# Mutational analysis of a nanobody designed against a bacterial ester cyclase

The starting design was a 113-residue nanobody (VHH) with no well-defined pose on its target, a bacterial ester cyclase. All structures and binding effects here are model predictions, and experiments might show otherwise.

Target: MTPEEENLGNRSHKEWLEGHNPDIVDEIYAEDCVIYGNHMPRAIRFGREGFKAYGAGLYTAFPDMKIHHDMVVTEEDGQYQMVFWTFTGTHLGPMGQIPPTGRKVSMSGIDVFRVADGEIKELYLAQDALGLMQQLGVIPG

Starting nanobody: QVQLVESGGGLVQPGRSLRLSCAASGYDIVLLDIAWYRQAPGKQRELVASINMFGPNLYADSVKGRFTISRDNGKNTVYLQMNSLKPEDTAVYYCNVDGSDYWGQGTQVTVSS

Folding the sequences together gives this model.
Amino acid sequence: MTPEEENLGNRSHKEWLEGHNPDIVDEIYAEDCVIYGNHMPRAIRFGREGFKAYGAGLYTAFPDMKIHHDMVVTEEDGQYQMVFWTFTGTHLGPMGQIPPTGRKVSMSGIDVFRVADGEIKELYLAQDALGLMQQLGVIPG
Amino acid sequence: QVQLVESGGGLVQPGRSLRLSCAASGYDIVLLDIAWYRQAPGKQRELVASINMFGPNLYADSVKGRFTISRDNGKNTVYLQMNSLKPEDTAVYYCNVDGSDYWGQGTQVTVSS
Repeated sequence: MTPEEENLGNRSHKEWLEGHNPDIVDEIYAEDCVIYGNHMPRAIRFGREGFKAYGAGLYTAFPDMKIHHDMVVTEEDGQYQMVFWTFTGTHLGPMGQIPPTGRKVSMSGIDVFRVADGEIKELYLAQDALGLMQQLGVIPG
Repeated sequence: QVQLVESGGGLVQPGRSLRLSCAASGYDIVLLDIAWYRQAPGKQRELVASINMFGPNLYADSVKGRFTISRDNGKNTVYLQMNSLKPEDTAVYYCNVDGSDYWGQGTQVTVSS
């Protein structure tokens, strides 16, 4: 993996999501990228446009969002990079059908990126959705 | 294991409305990505609408502006409001947790004059 390729996950988090700039997705994700996640509908799993809509949902709900990289593991002579992250933000916009609560949240998760030919080909995403919903008061805690 | 039960289908004339229900048990629906699918005779099952935790609701082009997906967390139920129904909407409608291979019996919607 080249230094530029090792930086793609960071660009996804910092430039796209924290920066509110969906054009980054077209730059760093393959046109045929596949996204897997326990909270990712099949309609989003194939291609960049669905994933841009997912990201816009996040920074609409949490316009001050930050993704802190707690641990990064890069496969030596391979295609995989794992990022263990902590998401923080304030719920200031609608999140799907949930109106803004004004609450500050912190949610842990993991992204596993498969990178080839200077692009993200696959993303595996796992996140603590229950913890998030409890902090927002949507589910009793 | 989560169980989903579809209801609310029926026979209606073109231009009328129906509301489908997807009642869940065994898990809180706010933690699930749930979608409505439909399957007409002789056709593949197709995505109609989806509701997920973070992003906007998603709709097939053929139903945009006519169908609305929503959820009521207190009743643990997802709804599909179907307005301005057309004969092309005739199908068995299923709700499903994304990534699941488990399918219920569905609910029949028939739109005919």

Numbering is sequential along each chain, and residues belong to the nanobody unless assigned to the target. Each mutant was compared with its parent, the best design up to that point.

## 1. D33->N

D33, in CDR1, had no assignable contacts. After D33->N, predicted affinity stayed about level, and the parent was kept. N33 lay against target H39 and P41 and hydrogen-bonded to the H39 backbone, without evident benefit.

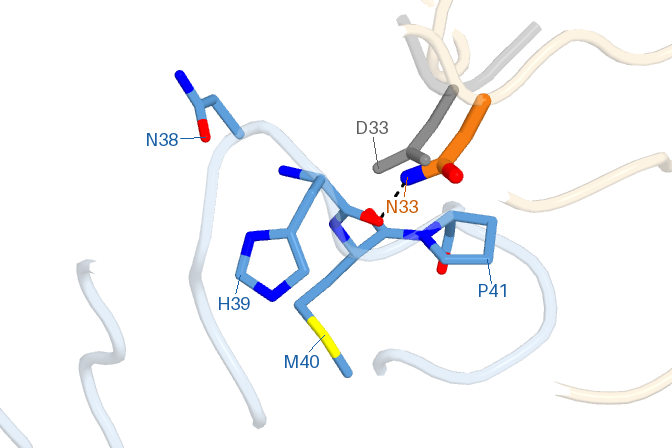
D33->N near target H39 and P41, with the old side chain gray, the new one orange and target residues blue. Only one of the repeated predictions is pictured each time, with dashes for its possible hydrogen bonds; the text follows the consensus of the predictions, so the two can differ.

## 2. V30->W

V30, also in CDR1, likewise had no defined partners. For the V30->W mutant, predicted binding deteriorated, and the mutation was dropped. The pose remained uncertain, so no contact explained the loss.

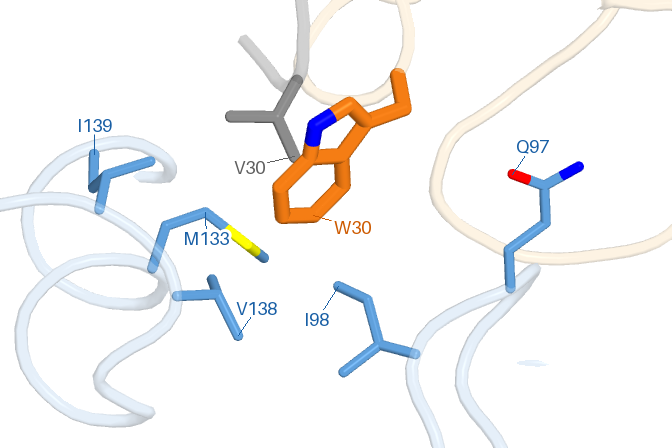
V30->W near target M133, V138 and I139.

## 3. P56->G

P56 lay in CDR2 of the still unplaced nanobody. Predicted affinity after P56->G was greatly improved, and this mutant became the parent. The nanobody now took a defined pose, although G56 only grazed target A53 and G57. Glycine permits backbone angles that proline forbids, so it may have let CDR2 settle onto the target.

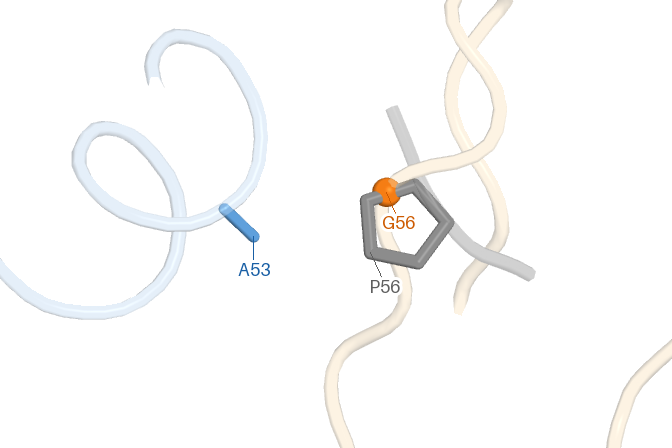
P56->G near target A53.

## 4. N52->S/L58->I

In CDR2, N52 hydrogen-bonded to the backbone of target A53 and rested on target Y54, while L58 contacted target E49. Relative to the parent, the pair weakened the modelled interaction and was discarded. S52 made no lasting contact, I58 met target F46 and G50, and neighbouring contacts rearranged. Shortening residue 52 plausibly cost its hold, but the mutations were not tested separately.

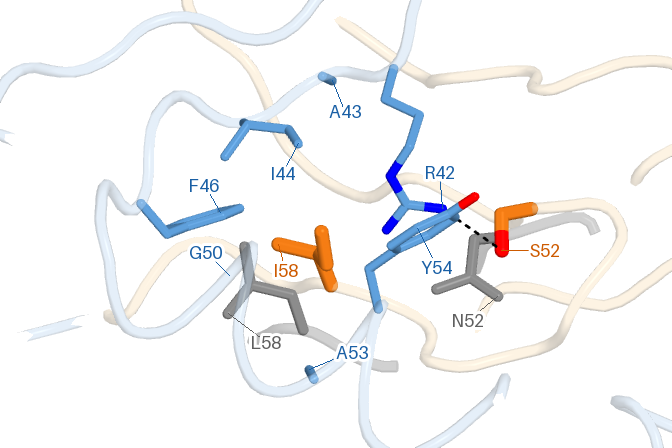
N52->S/L58->I near target F46, G50, A53 and Y54.

## 5. D28->S/D98->N

D28 in CDR1 brushed target I139, and D98 in CDR3 lightly touched target M40 and A43 to R45. With both replaced, the parent was roughly matched as a predicted binder and stayed in place. S28 remained marginal, while N98 leaned on target I44 and hydrogen-bonded to the backbone of target R45. D33 traded a salt bridge with target R45 for a hydrogen bond to target H39, so gains and losses may have cancelled.

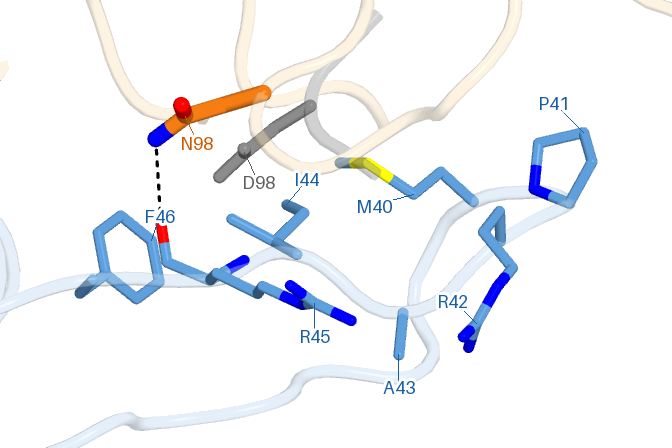
D98->N near target I44 and R45.

## 6. M53->F/F54->W

In CDR2, M53 contacted target A129, and F54 sat among target Y54, G57, L58, M95 and L132. Versus the parent, the double mutant was predicted to be a much weaker binder and was rejected. Both rings reached further: F53 added target H39, L132 and M133, and W54 added target F62, M107 and a hydrogen bond to target Y54. However, N52 lost its hydrogen bond. The combined bulk may have distorted the loop's seating despite the wider contact.

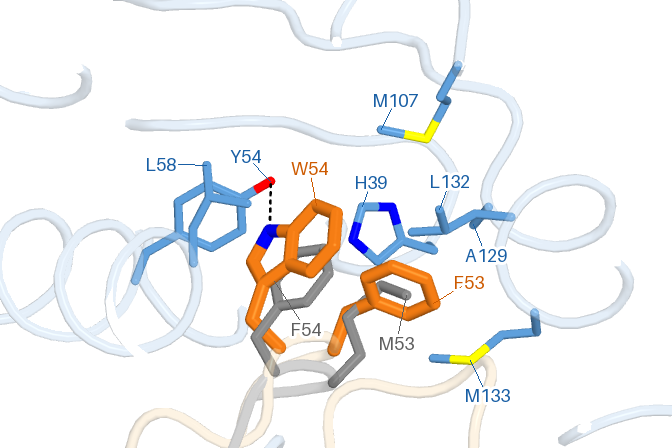
M53->F/F54->W near target H39, Y54, M107 and L132.

## 7. G55->T

G55, in CDR2, only skimmed target G96. After G55->T, the nanobody showed a large loss in predicted affinity, and glycine was retained. No reliable pose remained, perhaps because this part of the loop could not accommodate a β-branched residue.

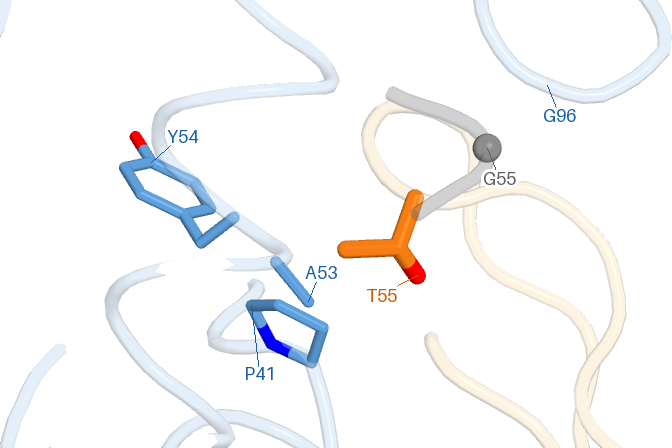
G55->T near target Y54 and G96.

## 8. S100->Y

S100, in CDR3, made glancing contact with target M40. For the S100->Y mutant, computed binding was essentially unchanged, and the parent stood. Y100 rested on target P41, and S50 and L58 gained contact with target F46. The ring may have been too peripheral to contribute much.

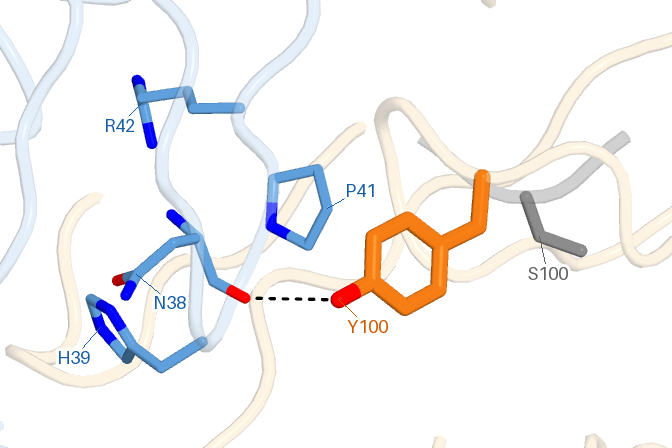
S100->Y near target H39 and P41.

## 9. L31->E/D33->R

In CDR1, L31 nestled against target A129, L130, M133 and I139, and D33 formed a salt bridge with target R45. Predicted affinity after the double mutation was sharply reduced, and neither change was kept. The defined pose disappeared. Placing a charge on a nonpolar patch, or setting arginine against arginine, could each have been responsible.

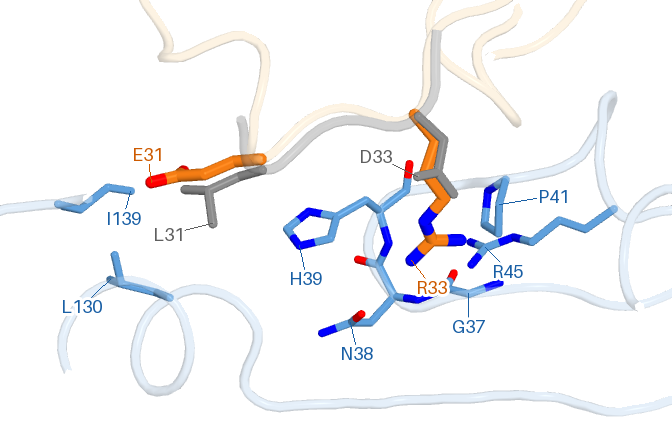
L31->E/D33->R laid onto the parent's pose, near target R45, L130 and I139.

## 10. N52->F

N52 still contacted target Y54 and hydrogen-bonded to the backbone of target A53. Relative to the parent, N52->F strengthened the modelled interaction and was carried forward. F52 spread across target F46, G50, A53 and Y54, and F54 gained target M133. Covering this largely nonpolar surface, where glycine and alanine leave room for a ring, apparently outweighed losing both the hydrogen bond and the D33 salt bridge.

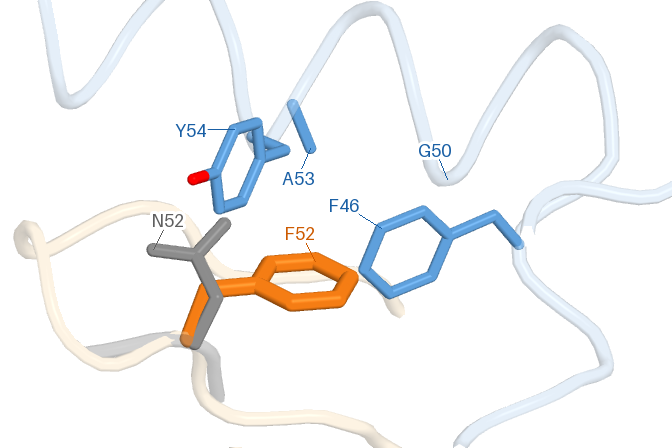
N52->F near target F46, G50, A53 and Y54.

## 11. F54->V

F54 now lay among target Y54, L58, M95, L132 and M133. With F54->V in place, the parent was expected to be by far the better binder, and it was retained. V54 no longer reached target L58, L132 or M133, though its backbone hydrogen-bonded to that of target G96. The pose shifted, and V30 lost target M133, V138 and I139. Valine was probably too short to fill this hydrophobic pocket, and new contacts elsewhere did not compensate.

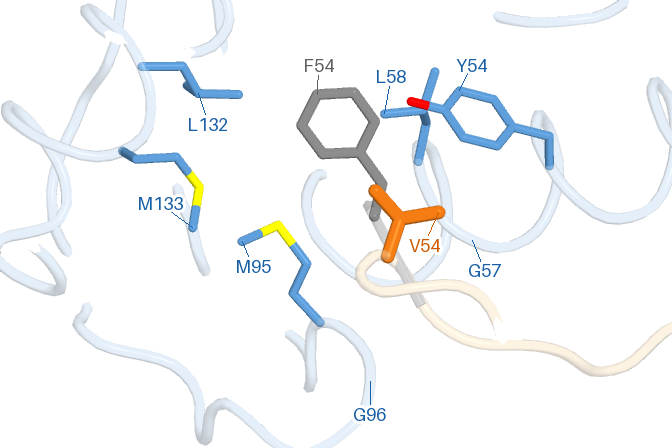
F54->V near target Y54, L58, M95 and G96.

## 12. F52->L

F52 spanned target F46, G50, A53 and Y54. Versus the parent, the F52->L mutant was predicted to be the weaker binder and was set aside. L52 held target A53 and Y54 but missed target F46 and G50. This suggested that the ring's reach and flat shape mattered beyond hydrophobicity alone.

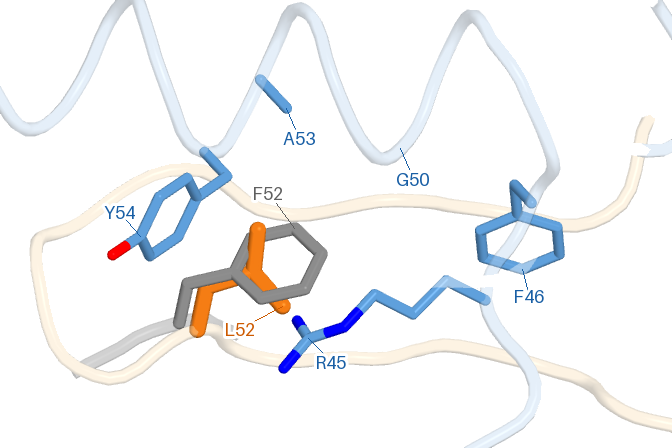
F52->L near target F46, G50, A53 and Y54.

## 13. L31->D

L31 contacted target A129, L130, M133 and I139, and its backbone hydrogen-bonded to target H39. After L31->D, predicted affinity fell steeply, and leucine was kept. D31 only grazed target L130 and M133, and a new salt bridge between D101 and target R42 did not make up the loss. As a single mutation, this supported the inference that a carboxylate suits this nonpolar patch poorly.

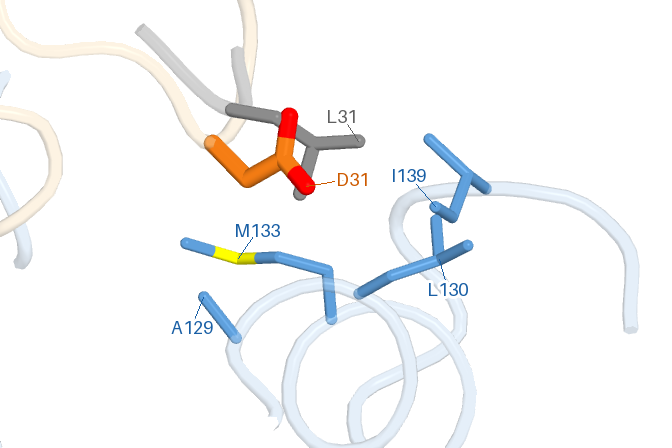
L31->D near target A129, L130, M133 and I139.

## 14. D33->N/N57->T

D33 by now had no persistent target contact, and N57 in CDR2 just brushed target A53. For the double mutant, predicted binding improved, and both mutations were adopted. N33 lightly touched target M40, I44 and Y54, while T57 remained marginal. Elsewhere, D28 settled on target I139, the R71 backbone hydrogen-bonded to target Q97, and D101 paired with target R42. Removing an unpartnered charge may have helped, but D33->N alone had made little difference in the starting design, so neither mutation could be credited individually.

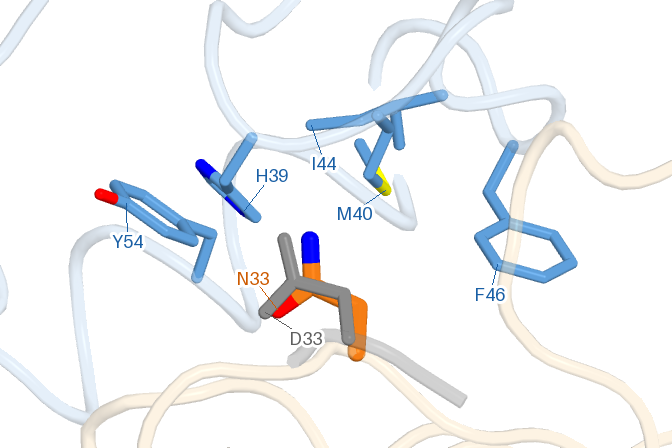
D33->N near target M40, I44 and Y54.

## 15. F54->G

F54 contacted target Y54, G57, L58, M95 and M133. Predicted affinity after F54->G was severely reduced, and the parent was kept. The mutant had no dependable pose, consistent with the ring anchoring the nanobody.

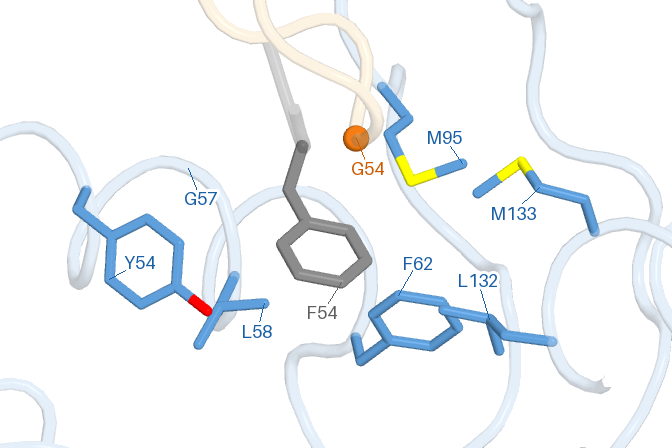
F54->G near target Y54, L58, M95 and M133.

## Final design and target preferences

The best design was mutant 14, carrying D33->N/N52->F/P56->G/N57->T. It had a confidently modelled interface and was predicted to bind far better than the starting design.

Final nanobody: QVQLVESGGGLVQPGRSLRLSCAASGYDIVLLNIAWYRQAPGKQRELVASIFMFGGTLYADSVKGRFTISRDNGKNTVYLQMNSLKPEDTAVYYCNVDGSDYWGQGTQVTVSS

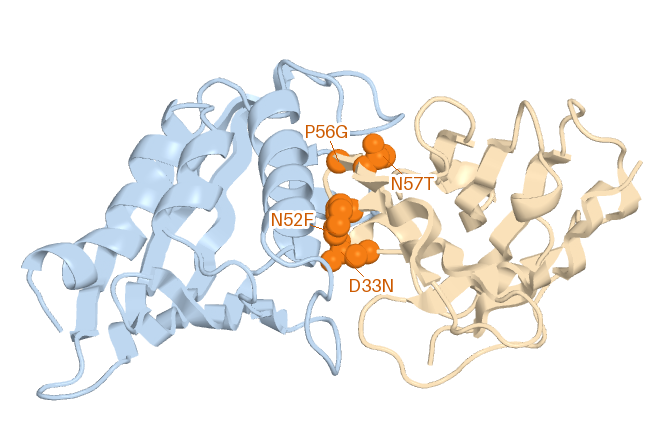
The final complex, with the target pale blue, the nanobody pale orange and side chains that differ from the start as orange spheres.

The predictions favored a mainly hydrophobic interface carried by CDR1 and CDR2. They preferred phenylalanine at 54, in the pocket around target Y54, L58 and M95, and at 52, across target F46, G50, A53 and Y54. They favored leucine at 31 on the target's A129/L130/M133/I139 patch, with V30 packed alongside, and glycine at 55 and 56, probably for loop conformation. Polar contacts, such as D101 with target R42, appeared secondary.

The predictions argued against acidic residues at 31, smaller side chains at 52 or 54, enlarging 53 and 54 together, threonine at 55 and proline at 56. Extra contacts alone did not reliably raise predicted affinity.